Side-chain swaps in a minibinder against a HicB family nuclease

The target was a nuclease of the RNase H fold, HicB family.

Target sequence (possibly one domain of the protein): MTRTFTAIVHKKNDIYIAECPEIGTVSQGYTIEEAVANLQEATELYLEEFPTQQSFRPILTTFEIAVHA

Starting minibinder: SSDIVRFLFEEILKFIKKHKLEKSLQMLKELFPKIPELSDQEIVNEMEKIVEFVEKEAKEKHGKNDEEVKKDFRSLEADKKEARRVVDANN

Predicted structure:
């Protein structure tokens, strides 16, 4: 059985930062795929030592602002 | 705590588990519940102490000439320095 977690990926300079909002783990990589793979490993290791029985799945939404040029 | 501090914590845990450093793991587990009450500066202070102990325990357990341990520790040391730099820059 597997548990599904969220990865939010941001590019910062020449690297990608991946974050798991349910757990609070973070990782990085030179590609999106590497950053997410590293996040998966970090999250597995974290949960092995700091298990949690519940996590809230984030809801993704958007909003708009006026931008003055 | 900031992303750089969380990243360092995770890299320490990864090193500890890969190289089976049980005493260092206990130290990290003792720090963990205190983190919500600590500043990033204080967390990095504690993590630097753990990294110093990690190096000592790793040499005791795997020998001073284990090349994989040495390579991994150089990476961990670099991560520690970056976390210190970022945390100090944000103070």
């Amino acid at each position: 059985m597997t548990r599904t977690f969220t990865a939010i990926v941001h590019k910062k300079n020449d690297i990608y930062i991946a974050e798991c909002p349910e757990i609070g783990t973070v990782s990085q990589g030179y590609t999106i795929e590497e950053a997410v793979a590293n996040l998966q490993e970090a999250t597995e290791l974290y949960l092995e030592e700091f298990p949690t029985q519940q996590s809230f799945r984030p809801i993704l939404t958007t909003f708009e602002i006026a931008v003055h040029a | 705590s900031s992303d750089i501090v969380r990243f360092l914590f995770e890299e320490i845990l990864k090193f500890i588990k890969k190289h089976k450093l049980e005493k260092s793991l206990q130290m990290l587990k003792e720090l963990f519940p205190k983190i919500p009450e600590l500043s990033d500066q204080e967390i990095v202070n504690e993590m630097e102490k753990i990294v110093e102990f990690v190096e000592k325990e790793a040499k005791e357990k795997h020998g001073k000439n284990d090349e994989e341990v040495k390579k991994d520790f150089r990476s961990l040391e670099a991560d520690k320095k970056e976390a210190r730099r970022v945390v100090d820059a944000n103070n």

All structures and effects on binding described here were computed, and none was measured in an experiment.

The first mutant, L25N+K29Y, was predicted to bind far worse than the start. In the binder's second helix, Leu25 had rested against target Glu49, while Lys29 had formed a salt bridge with that glutamate and touched target Phe50. The mutant could not be placed reliably on the target, so its contacts were unknown.

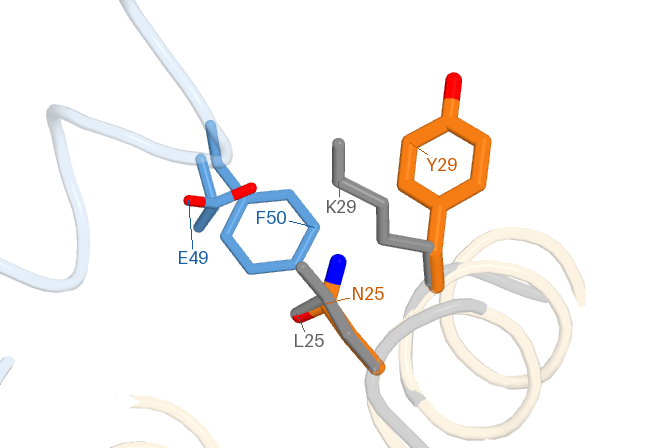
L25N+K29Y overlaid on the earlier pose near target Glu49 and Phe50, with old side chains gray, new ones orange and target residues blue. These views use one predicted model apiece and draw its polar contacts as dashes; the text follows the consensus of the predictions, so the two can differ.

F32V was predicted to be advantageous. Phe32, also in the binder's second helix, had leaned on target Tyr46 and Phe50, and valine kept only the Phe50 contact. Binder Leu13 now reached Tyr46, while binder Glu10 lost a hydrogen bond to the backbone of target Val26. The swap may have let the first helix settle differently. This mutant became the current lead, on which further swaps were made.

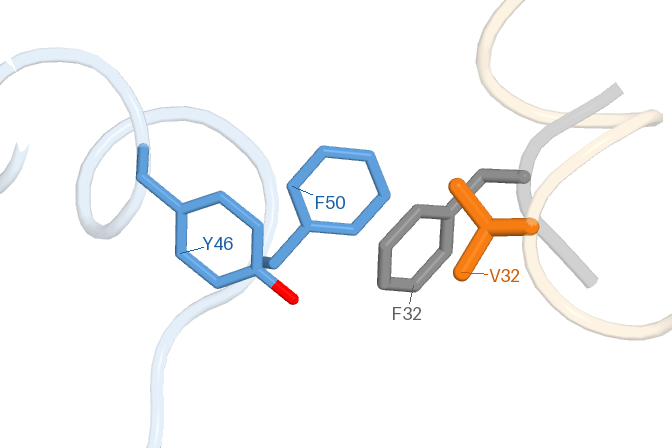
F32V beside target Tyr46 and Phe50.

R6N+K17R, both in the first helix, was far inferior to the current lead by the score. Binder position 6 traded packing against target Val26 for a hydrogen bond to the backbone of target Gly24. Arginine at 17 preserved the salt bridges to target Glu48 and Glu49, though it no longer packed against Glu48. These modest changes did not explain so large a drop.

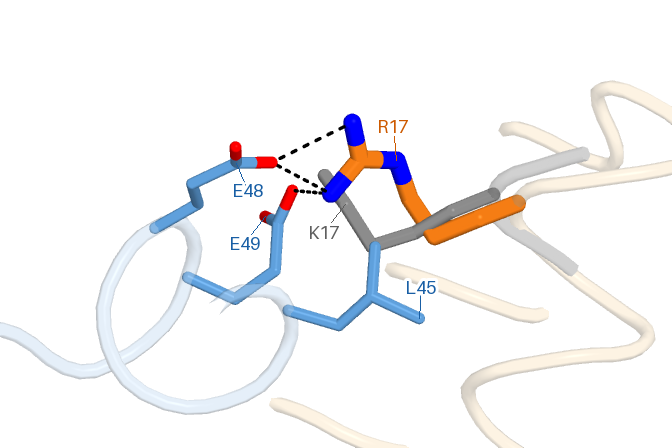
K17R with target Leu45, Glu48 and Glu49.

R6I alone was predicted to be highly damaging. Isoleucine still touched target Val26, and binder Glu10 regained its hydrogen bond there, but binder Phe7 came away from target Val26, Ser27 and Gln28. The swap may have disturbed how its neighbor lay along that strand.

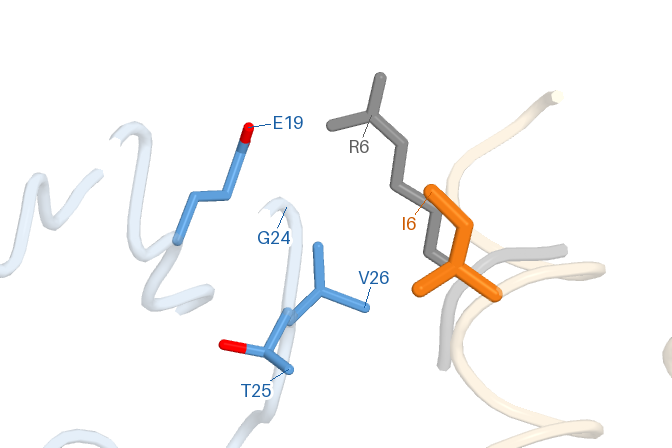
R6I among target Glu19, Gly24, Thr25 and Val26.

D3L+E10F was more likely to bind, by the model. Binder Leu3 kept the aspartate's contact with target Val26 and added Glu19. At position 10, glutamate had touched target Thr25 and Ala42, whereas phenylalanine spanned Gly24, Thr25 and Tyr46. Replacing two negative charges with nonpolar surface plausibly suited this acidic target, although neither swap was tested alone. Both joined F32V in the current lead.

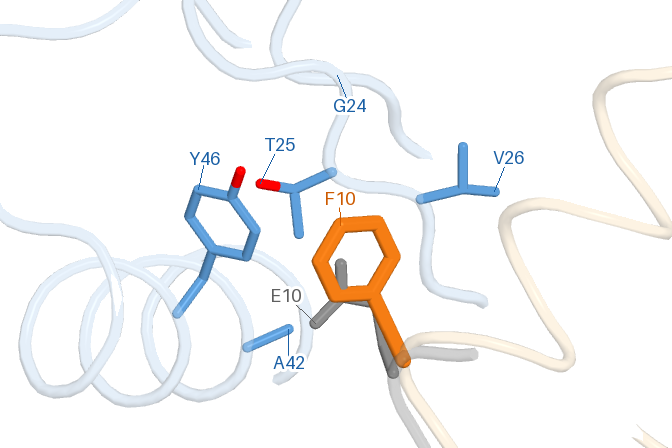
E10F with target Gly24, Thr25, Val26, Ala42 and Tyr46.

K14M was predicted to be tolerated, with no clear gain. Methionine retained the lysine's contact with target Leu45 and added Ala42, but binder Leu13 and Lys17 each lost some packing. The changes may have canceled out, and the swap was not kept.

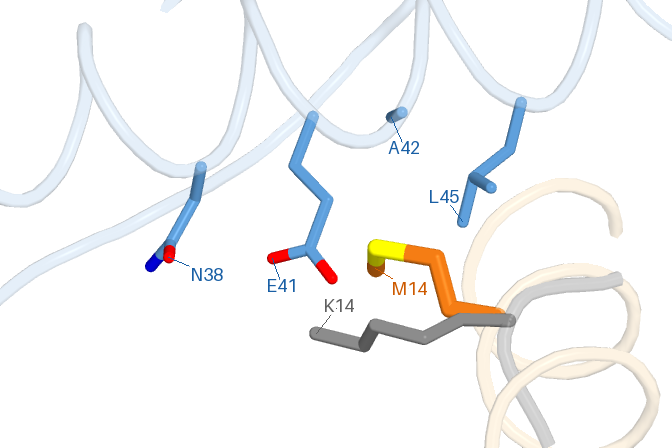
K14M facing target Asn38, Glu41, Ala42 and Leu45.

With R6A+L13G, predicted binding was far worse. In the current lead, binder Arg6 made a salt bridge to target Glu19, hydrogen-bonded to the Gly24 backbone and lay against Val26. Binder Leu13 sat on target Leu45 and Tyr46. The mutant had no trustworthy pose, perhaps because both side chains were stripped back and glycine also tends to destabilize helices.

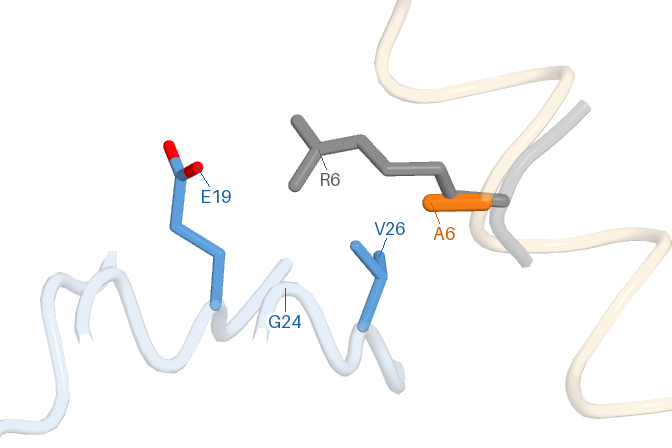
R6A near target Glu19, Gly24 and Val26.

The model rated R6H+K17Y much less likely to bind. Binder His6 held on to target Gly24 and Val26 but lost the Glu19 salt bridge. Binder Tyr17 offered a hydrogen bond to target Glu49 in place of salt bridges to Glu48 and Glu49. Losing positive charge opposite both acidic patches was a likely cause.

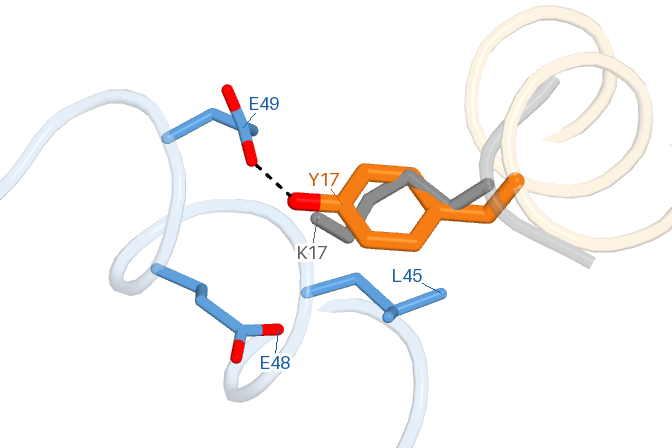
K17Y opposite target Leu45, Glu48 and Glu49.

K17H was predicted to bind worse. Histidine stayed against target Leu45 and hydrogen-bonded to Glu48, but the salt bridges disappeared. A mostly neutral ring seemed an incomplete substitute for lysine's charge.

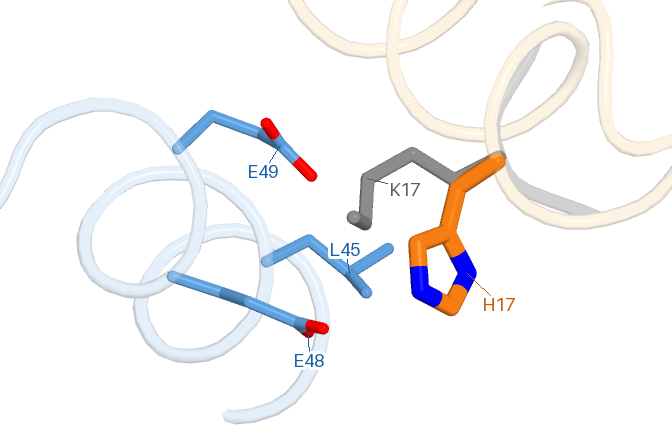
K17H alongside target Leu45, Glu48 and Glu49.

K17V was far inferior to the current lead by the score. Valine touched only target Leu45. Being short and nonpolar, it could not provide even histidine's hydrogen bond, which may explain the steeper penalty.

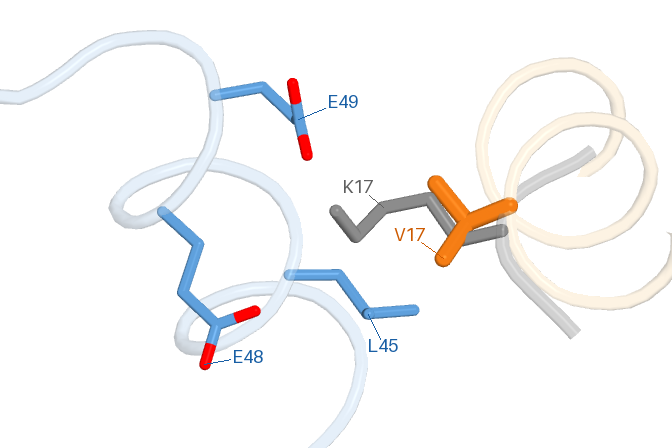
K17V with target Leu45, Glu48 and Glu49.

F7S+F9M was predicted to be damaging. Binder Phe7 had covered target Val26, Ser27 and Gln28, while serine touched Val26 and hydrogen-bonded to Gln28. Methionine at 9 gave up the phenylalanine's contact with target Tyr46, and binder Arg6 lost its hydrogen bond to the target backbone. New packing elsewhere apparently did not make up for these losses.

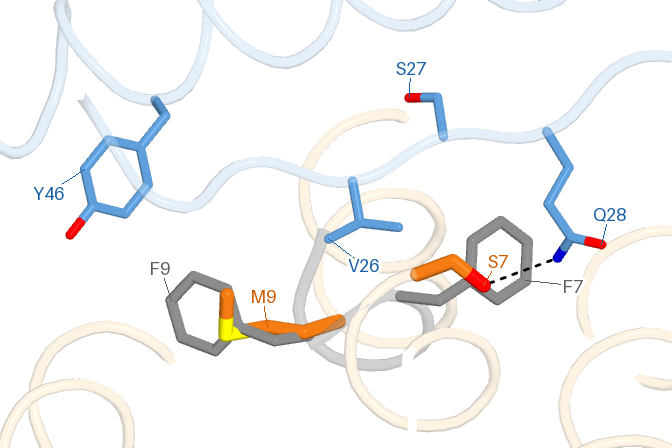
F7S+F9M near target Val26, Ser27, Gln28 and Tyr46.

By the model, L3K+L13D made binding much less likely. Binder Leu3 had contacted target Glu19 and Val26, and binder Leu13 had contacted Leu45 and Tyr46. No dependable arrangement emerged for the mutant. Putting aspartate against a largely nonpolar patch could be costly, but its effect could not be separated from the lysine's.

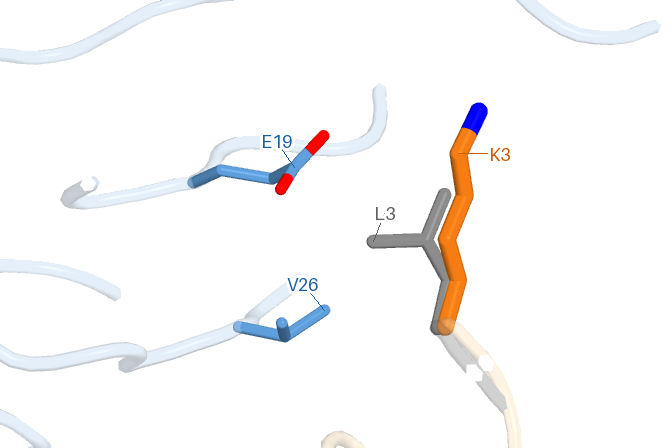
L3K superimposed on the earlier pose beside target Glu19 and Val26.

L25H was predicted to bind far worse. Histidine kept the leucine's contact with target Glu49 and added a hydrogen bond to it. However, binder Lys29 lost its salt bridge to that same glutamate, and binder Lys17 stopped packing against target Glu48. The new bond may have displaced more valuable interactions.

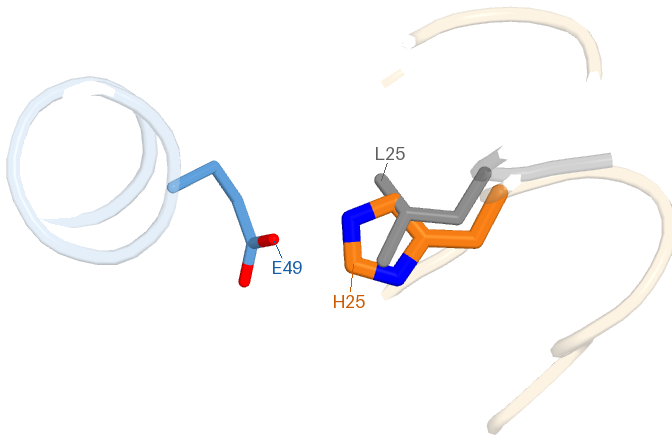
L25H next to target Glu49.

K29Y on its own was about level with the current lead by the score, and was not carried forward. Tyrosine replaced the salt bridge to target Glu49 with a hydrogen bond and packing, while staying against Phe50. That salt bridge therefore looked replaceable, so its loss alone probably did not explain L25H. The result also cast suspicion on L25N in the first mutant, although the background differed.

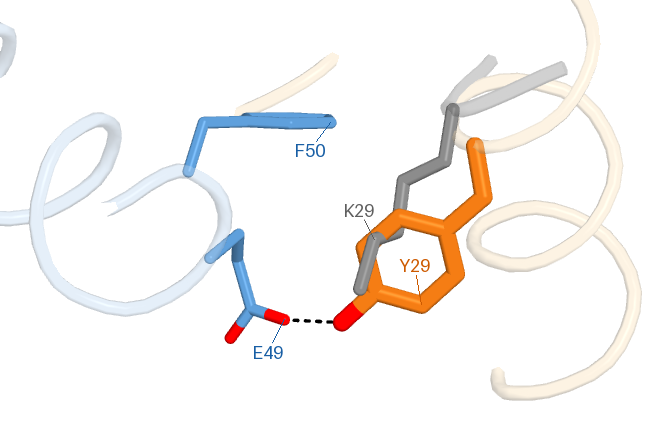
K29Y beside target Glu49 and Phe50.

F10I+V32H was predicted to bind better. Binder Ile10 touched only target Thr25, giving up Gly24 and Tyr46. Binder His32 kept the valine's contact with target Phe50 and both packed against and hydrogen-bonded to Tyr46. Binder Phe9 also gained Phe50, while binder Leu13 and Lys14 left target Leu45. Histidine's polar ring may have suited the tyrosine, but neither swap could be credited alone. The pair entered the current lead.

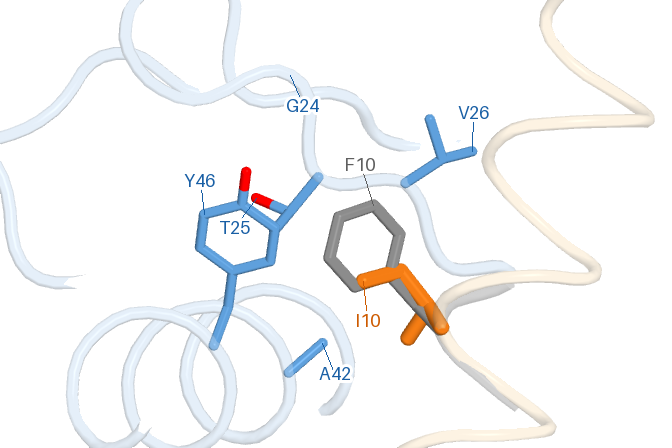
F10I among target Gly24, Thr25, Val26, Ala42 and Tyr46.

F7Y+V44L was predicted to be tolerated, making little difference. Tyrosine covered target Val26, Ser27 and Gln28 as phenylalanine had. Position 44, in the binder's third helix, made no lasting contact with the target before or after. Neither swap was kept.

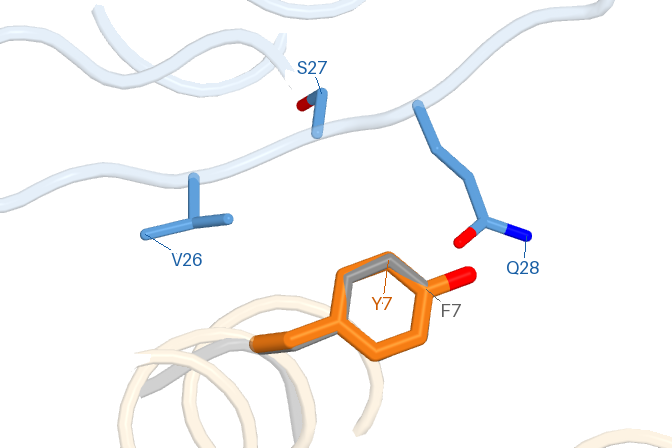
F7Y along target Val26, Ser27 and Gln28.

R6K+L13F was predicted to be severely damaging. Despite its positive charge, binder Lys6 lost the salt bridge to target Glu19 and only grazed Gly24 and Val26. Binder Phe13 added target Leu45 and Glu49 to its Tyr46 contact, but binder Phe9 lost Tyr46 and Phe50, and binder Lys17 lost Leu45. The absence of arginine's broad hydrogen-bonding tip, crowding by the new ring, or both could have been responsible.

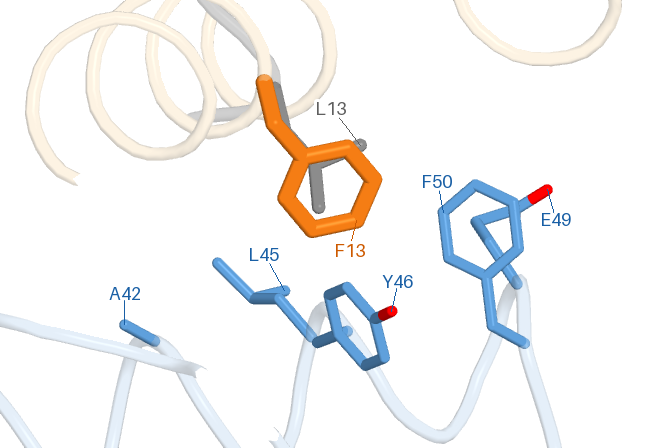
L13F with target Ala42, Leu45, Tyr46, Glu49 and Phe50.

The best design overall carried D3L+E10I+F32H relative to the start and was predicted to bind far better than it.

Final sequence: SSLIVRFLFIEILKFIKKHKLEKSLQMLKELHPKIPELSDQEIVNEMEKIVEFVEKEAKEKHGKNDEEVKKDFRSLEADKKEARRVVDANN

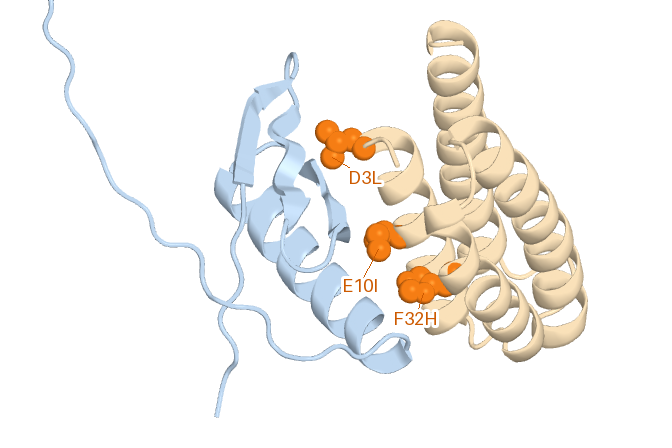
The final complex, with the target pale blue, the binder pale orange and side chains that differ from the start as orange spheres.

Taken together, the predictions favored a binder with nonpolar packing flanked by positive charges. Binder Arg6 engaged target Glu19 and the Gly24 backbone, and binder Lys17 paired with target Glu48 and Glu49. Every mutant that altered either was predicted to bind worse, although the charge-preserving swaps were tried only alongside other changes. Along the target strand from Gly24 to Gln28, the model preferred leucine at binder position 3, an aromatic ring at 7 and a hydrophobic side chain at 10.

Around target Tyr46, Glu49 and Phe50, the favored binder residues were Phe9, Leu13, Leu25 and His32, with lysine or tyrosine at 29. The predictions argued against removing the charge at 6 or 17 and against a polar residue at 25. Less directly, through paired swaps, they also discouraged acidic residues at 3 and 10, giving up the rings at 7 and 9, and glycine, aspartate or phenylalanine at 13.